Substitutions in a minibinder against a Knr4/Smi1-like protein

Target, a Knr4/Smi1-like domain-containing protein from Pseudomonadota (possibly a single domain of it): MKTYTLADVAQLINKYPDVIDFGTAEDAPDDILIEKAERTLGLQFTSSYKSFLKNYGGGEIGCEEIFSIYGVDFETVYGGDIVYNRLTEMKNGLAKSQQLVVSRTDFGETFYFDYSQFQDGECPLYFEVISGDPLYYASNFYEFLCKRIKDHAGEDS

Starting minibinder, 63 residues: MPPAERLEEFRRRFRAAVRASGGRLPRDRVEAFRDEFERNLAGDLPPLLVKAVLRRIEFRLER

The two are predicted to dock like this:
Amino acid sequence: MKTYTLADVAQLINKYPDVIDFGTAEDAPDDILIEKAERTLGLQFTSSYKSFLKNYGGGEIGCEEIFSIYGVDFETVYGGDIVYNRLTEMKNGLAKSQQLVVSRTDFGETFYFDYSQFQDGECPLYFEVISGDPLYYASNFYEFLCKRIKDHAGEDS
Amino acid sequence: MPPAERLEEFRRRFRAAVRASGGRLPRDRVEAFRDEFERNLAGDLPPLLVKAVLRRIEFRLER
């Protein structure tokens, strides 16, 4: 069984530079902002997701945005901020318990962390489409990123 | 209109232009979008977000 790491993500970024638009560590939210986001959401981000934030800041795979942390001022952030997205879902009565959405596709797919399975600083990701049952996708965020990159690049997995 | 909504509308137009051009834009279109963003939106947004949006606009420059 393969255990995905940040190095696996970095290798795919180097292989597919035309597909992946990530920042660098200079674009990362600082620890104070990450902690404020965790307190606002009432949860602990997974270790693999925090590693992504700290090394890349955020970005897109193809045209699919990976939610990140850009600020906590509700009026000045946008839908690509994971906290803003969650708070908007709560306001509109759309937030699902123990699910933290991290990406939505143009094809109606919603990818989320399943916090009901949070253990040892990690939890799996699932996706669902409108009116469909949720489907397991990845065991951690490194695997999620690798699978999304390979899918957009046309690789067989 | 709140800054988040104005940014979402800007992003929608930018993404539509990118799709219509097959994934990349000529320099004059990239510069036009960058100039619009800097003039009309950037001042109302957090610095991390401003930097992220500018990077995404530049990423679409055709080579």

The site on the target combined acidic residues, including Asp18, Asp21, Asp27, Glu60 and Glu65, with a more hydrophobic patch around Tyr70, Val77 and Tyr78. The binder faced it mainly with its first and third helices. All structures and binding outcomes here were computed, and none was measured. Each design was made from and compared with the template, meaning the best design up to that point.

The first design was R19N+F59R. Binder Arg19 had only grazed target Asp106, while Phe59 lay against target Asp18, Ile20 and Asp21. With both substitutions in place, the binder was predicted to bind worse. It could not be placed reliably on the target. Losing the aromatic ring may have mattered, but the two effects could not be separated.

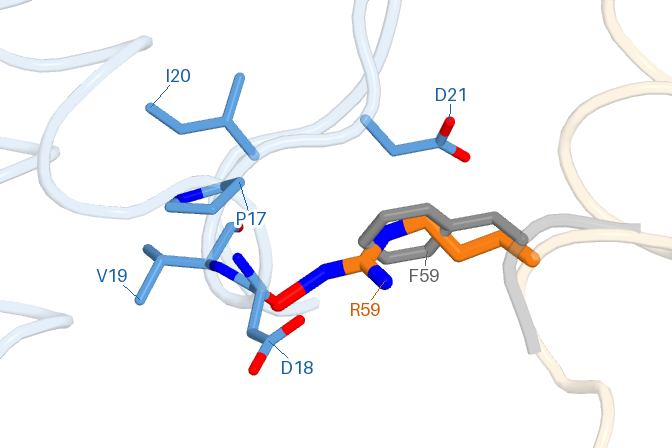
F59R beside target Pro17 through Asp21, with the old side chain gray, the new one orange and target residues blue. The close-ups each come from a single predicted structure, whose polar contacts are dashed; only those that persist from model to model count as bonds in the text.

K51D replaced a third-helix lysine that formed a salt bridge with target Asp27. Introduced into the binder, it severely compromised the predicted affinity. No dependable bound structure emerged. The charge reversal probably turned an attraction to Asp27 into repulsion.

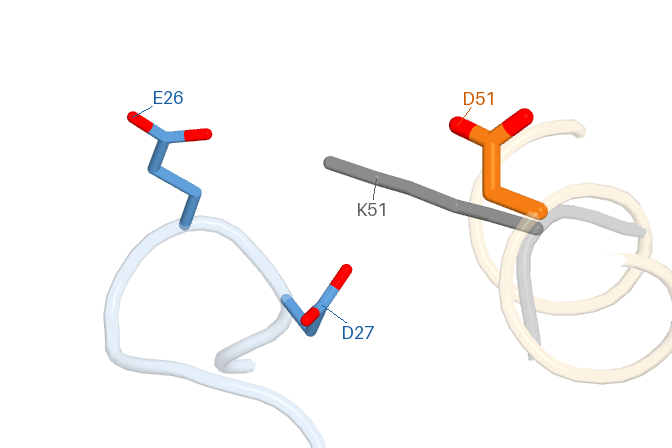
K51D laid onto the template's pose, near target Glu26 and Asp27.

L61A shortened a leucine near the binder's C-terminus that had no lasting contact with the target. With it in place, predicted binding rose, and this design became the template. Ala61 made no lasting contact either. Elsewhere, binder Glu8 gained a hydrogen bond to the backbone of target Gly79 and binder Leu48 met target Asp27, while some other third-helix packing was lost. The benefit was presumably indirect, and the contacts did not establish its cause.

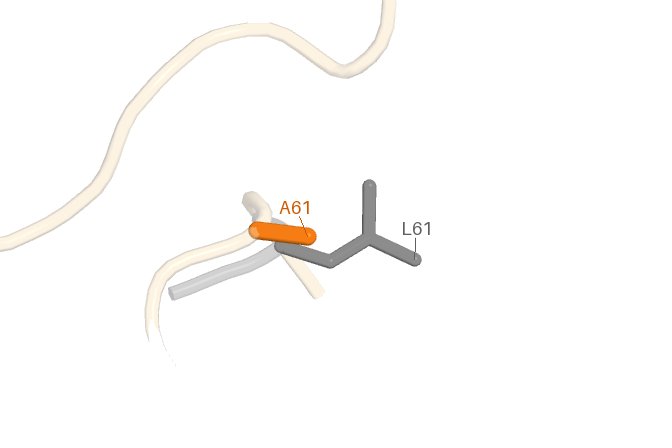
L61A, with no target residue close enough to be drawn.

R15K+F59L changed binder Arg15, which had no steady partner in this template, and Phe59, which rested on target Asp18, Ile20 and Asp21. The variant showed far poorer predicted binding and could not be docked with confidence. Leucine may have been a poor stand-in for the broad ring, although the lysine could also have contributed.

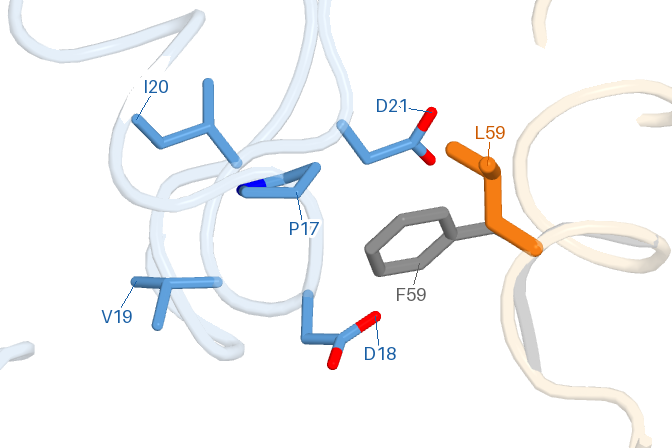
F59L laid onto the template's pose, beside target Pro17 through Asp21.

E8A removed a first-helix glutamate that touched target Tyr78 and hydrogen-bonded to the Gly79 backbone. For this variant, the computed affinity declined. Ala8 had no persistent contact, and packing shifted along the binder's third helix. The likely cost was the hydrogen bond, which a methyl side chain cannot make.

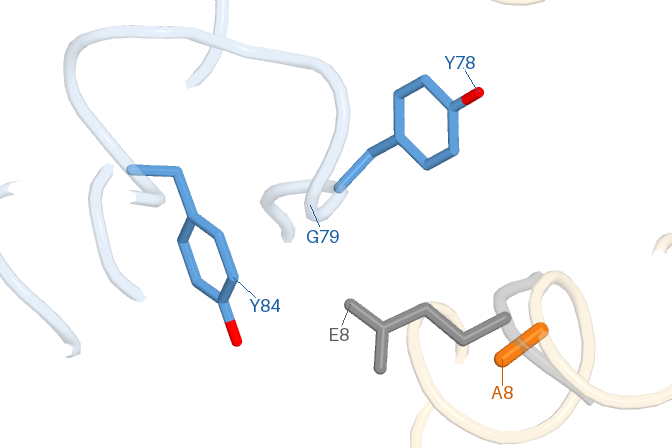
E8A with target Tyr78, Gly79 and Tyr84.

L49P altered a third-helix leucine nestled against target Tyr70 and Tyr78. By the model's reckoning, the variant was a far weaker binder than the template. Proline still touched both tyrosines, but the salt bridges from binder Arg11 to target Glu60 and from binder Arg55 to target Asp27 disappeared. Its compact ring and restricted backbone may have changed how the helix sat.

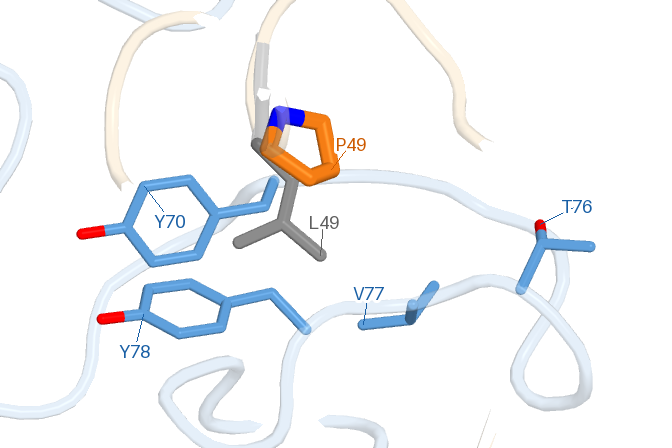
L49P with target Tyr70, Thr76, Val77 and Tyr78.

R11M+L45H replaced binder Arg11, salt-bridged to target Glu60 and Glu65, and the loop residue Leu45, which brushed target Thr76. With this pair, the binder was expected to bind far better, and it became the template, with L61A retained. Met11 lay against target Tyr78, and His45 hydrogen-bonded to the backbone of target Val77. Both glutamates were now paired with binder Arg15, so the design may have gained packing and a hydrogen bond at little electrostatic cost. Neither substitution was tested alone.

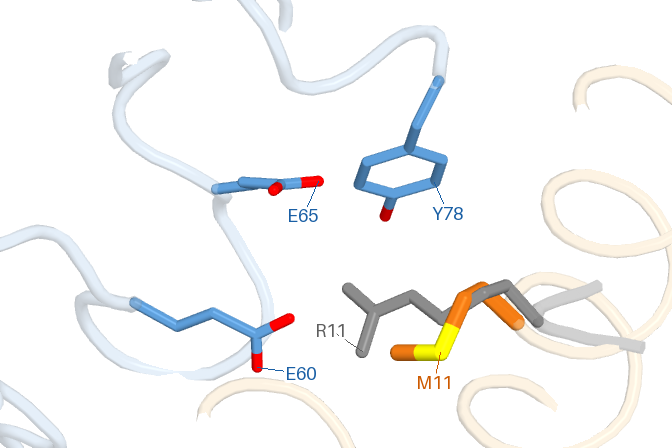
R11M with target Glu60, Glu65 and Tyr78.

R56N changed a third-helix arginine that lay along target Glu60, paired with Glu65 and hydrogen-bonded to Tyr70. Once introduced, it left the modelled affinity badly compromised, with no reliable bound arrangement. Asparagine probably lacked both the reach and the charge to serve those partners.

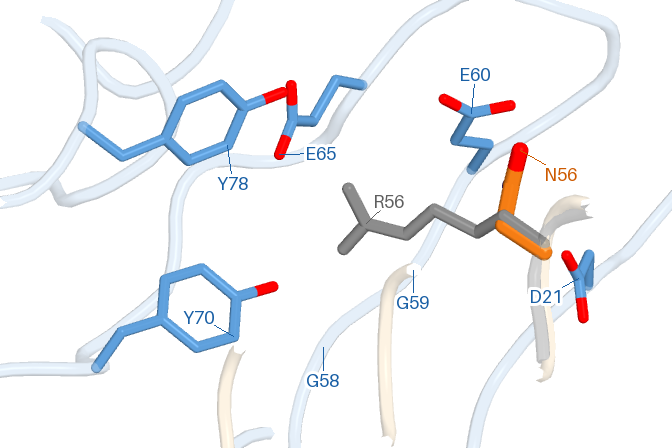
R56N laid onto the template's pose, among target Asp21, Glu60, Glu65, Tyr70 and Tyr78.

R19A+H45E replaced binder Arg19, now touching target Cys63 and salt-bridged to Asp106, and binder His45, bonded to the target's Val77 backbone. With both in place, predicted binding fell. Ala19 had no regular partner, and Glu45 only skimmed Val77. Either loss could have been responsible, since alanine carries no charge and a carboxylate cannot donate a hydrogen bond as histidine can.

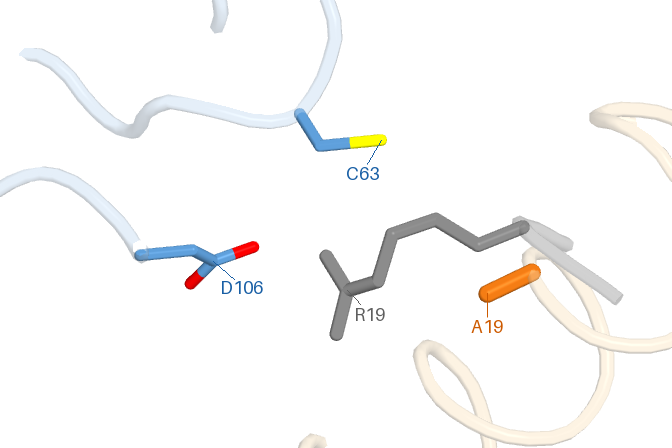
R19A with target Cys63 and Asp106.

R15D reversed the charge of the first-helix arginine that bridged target Glu60 and Glu65 and touched Cys63. The variant showed much poorer computed binding, and its position on the target was uncertain. An aspartate facing those glutamates would probably be repelled.

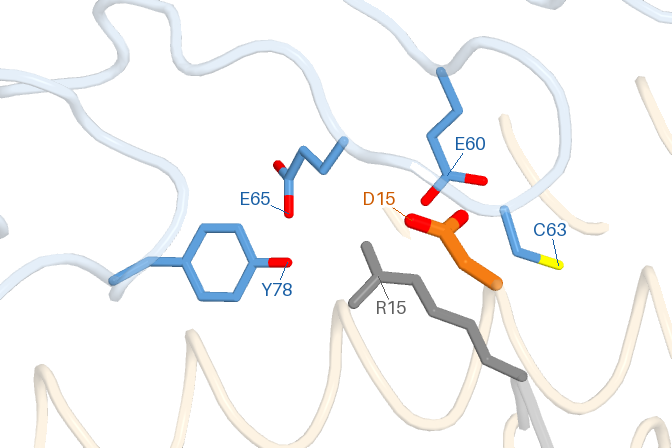
R15D laid onto the template's pose, near target Glu60, Cys63, Glu65 and Tyr78.

K51Y put an aromatic ring in place of the lysine paired with target Asp27. For this variant, the predicted affinity declined steeply. Tyr51 found no stable contact, and binder His45 and Pro46 shifted from target Val77 to Thr76. Losing the positive charge therefore seemed costly even without adding a negative one.

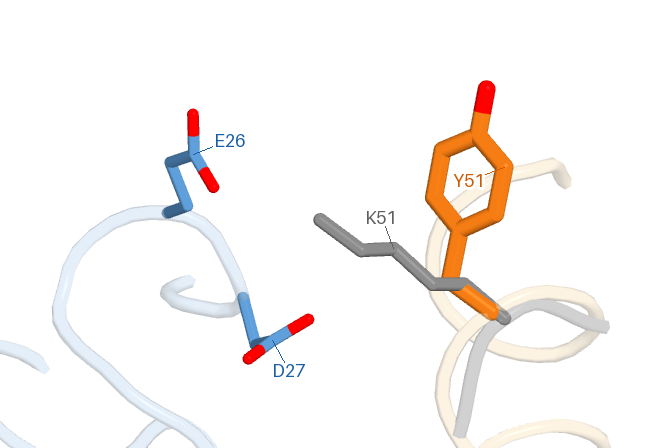
K51Y with target Glu26 and Asp27.

E8N exchanged the glutamate that touched target Tyr78 and Gly79 and bonded to the latter's backbone. By the model's reckoning, the variant was about as good a binder as the template, which was kept. Asn8 preserved the hydrogen bond without the packing, suggesting that this bond mattered more than charge or length.

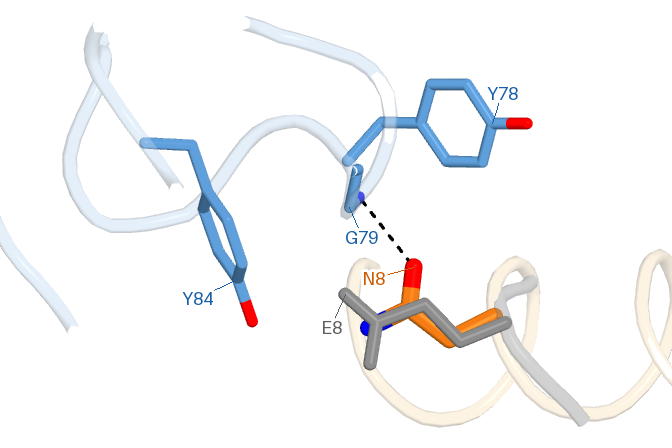
E8N with target Tyr78, Gly79 and Tyr84.

L49V+R60Y changed the leucine against target Tyr70 and Tyr78, and an arginine hydrogen-bonded to the backbone of target Gly62. With the two together, the binder was predicted to bind far worse. Val49 touched both tyrosines and target Val77, while Tyr60 bonded to target Glu60 and met Cys63. Binder Glu8 and Met11, however, lost their packing against target Tyr78. Either substitution may have unsettled the first helix.

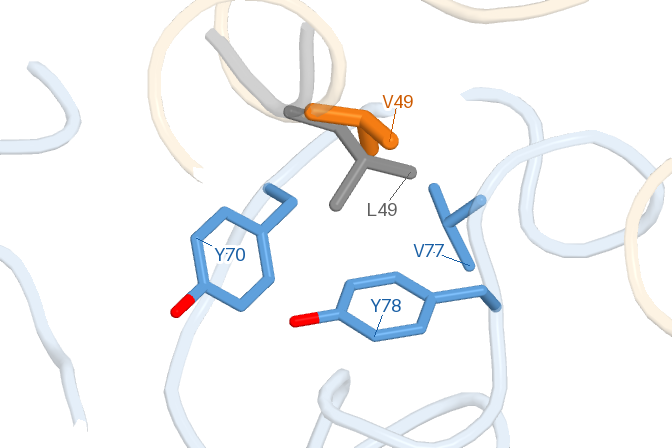
L49V with target Tyr70, Val77 and Tyr78.

P46M+K51N replaced a loop proline resting on target Gly71 and Val77, along with the lysine paired with target Asp27. Introduced together, they greatly reduced the expected affinity. Met46 retained only the Gly71 contact, and Asn51 had no steady partner. The lost salt bridge fitted the other results at binder position 51, though removing the proline may have added to the cost.

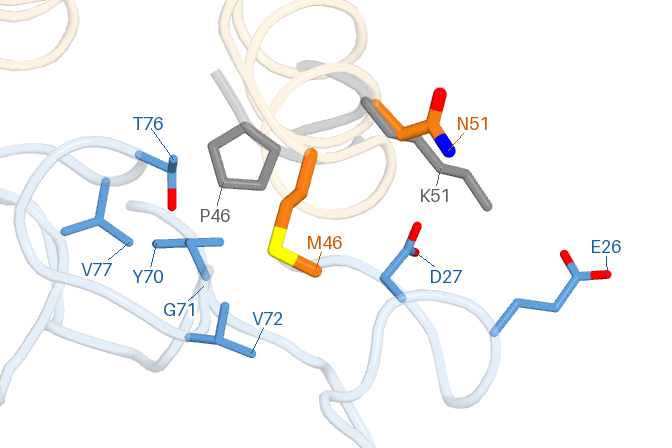
P46M+K51N with target Glu26, Asp27, Tyr70, Gly71 and Val77.

L49F enlarged the leucine lying against target Tyr70 and Tyr78. With it in place, modelled binding fell sharply. Phe49 kept both tyrosines and reached target Gly79, but binder Glu8 lost its hydrogen bond and packing there. The ring appeared to crowd out a useful neighbor.

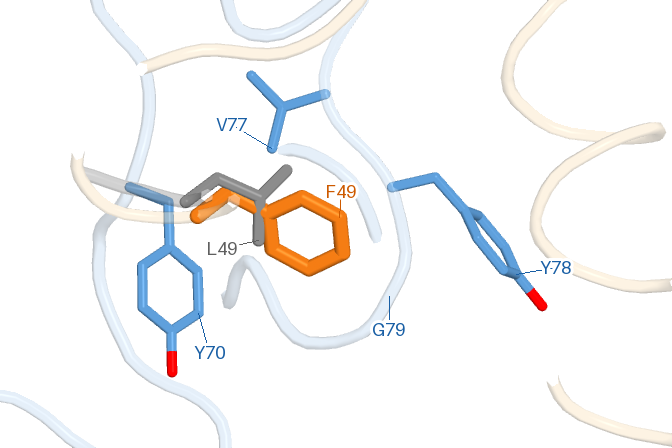
L49F with target Tyr70, Val77, Tyr78 and Gly79.

L49W put a still larger ring where the leucine met the same target tyrosines. The variant showed far poorer predicted binding and yielded no trustworthy complex. Tryptophan was probably too bulky for a space that seemed closely matched to leucine's shape.

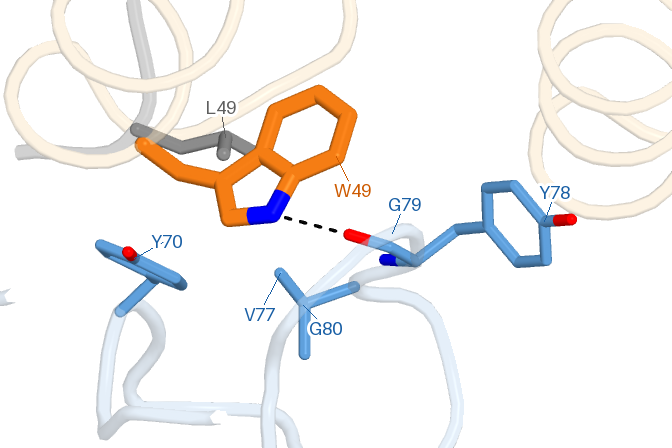
L49W with target Tyr70 and Val77 through Gly80.

E8D shortened the glutamate that contacted target Tyr78 and hydrogen-bonded to Gly79. For this variant, the computed affinity held roughly steady, and the template stayed. Asp8 kept the bond to the Gly79 backbone, as asparagine had and alanine had not, supporting that bond as the position's main contribution.

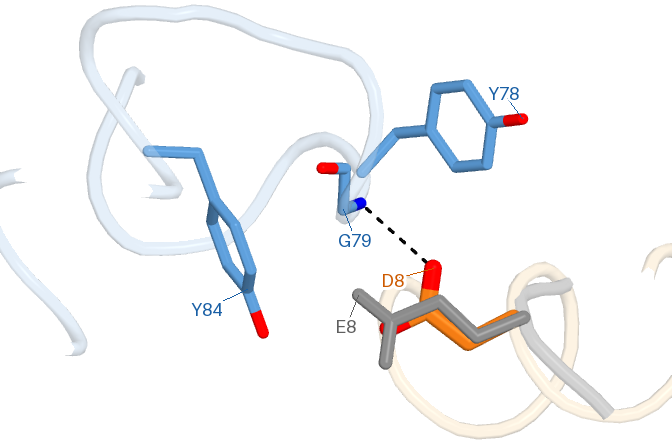
E8D with target Tyr78, Gly79 and Tyr84.

R15Y replaced the arginine that spanned target Glu60 and Glu65 and leaned on Cys63. The model rated the variant a much weaker binder than the template. Tyr15 touched and hydrogen-bonded to Glu60, which also gained a salt bridge from binder Arg60. These contacts apparently could not replace a positive charge serving both glutamates.

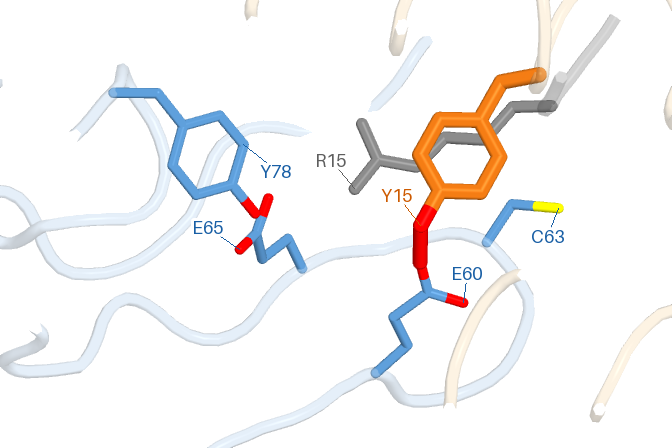
R15Y with target Glu60, Cys63, Glu65 and Tyr78.

R15E+R63W changed that same bridging arginine and the binder's terminal Arg63, which paired with target Asp18. With both in place, the binder was predicted to bind far worse. Glu15 sat near the like charge of target Glu60, Trp63 lay against Asp18, and binder Arg24 lost its own salt bridge to Asp18. Repulsion at position 15 was a likely contributor, though its share was not isolated.

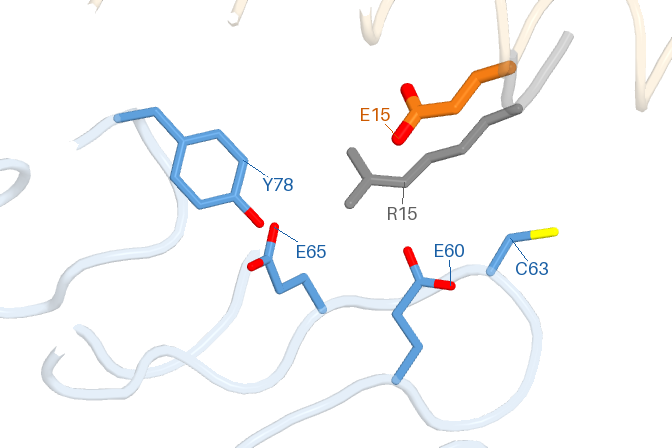
R15E with target Glu60, Cys63, Glu65 and Tyr78.

The best design overall carried R11M+L45H+L61A, had a confidently modelled interface and was predicted to bind far better than the start: MPPAERLEEFMRRFRAAVRASGGRLPRDRVEAFRDEFERNLAGDHPPLLVKAVLRRIEFRAER

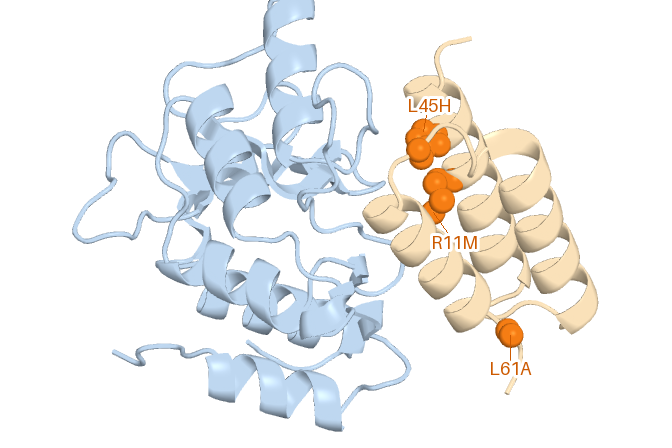
The final complex, with the target pale blue, the binder pale orange and the R11M, L45H and L61A side chains as orange spheres.

The predictions favored long, positively charged side chains facing the target's acidic residues. Binder Arg15 served target Glu60 and Glu65, binder Lys51 paired with target Asp27, and binder Arg56 linked target Glu65 and Tyr70. Every neutral or acidic replacement tried at these positions came with a large predicted loss. Against target Tyr70 and Tyr78, the predictions favored leucine at binder position 49. Proline and aromatic rings were residues to avoid there, and possibly valine, which was tried only in a pair. Binder Phe59 also looked worth keeping, again on evidence from paired substitutions.

The predictions further favored a polar side chain at binder position 8 able to hydrogen-bond to the target's Gly79 backbone, with glutamate, aspartate and asparagine about equal. Binder Met11 against target Tyr78 and His45 at the target's Val77 backbone were favored as a pair, and alanine was preferred to leucine at binder position 61, away from direct contact. New contacts tended not to help when they came at the expense of the key salt bridges or the fit around the target's tyrosines.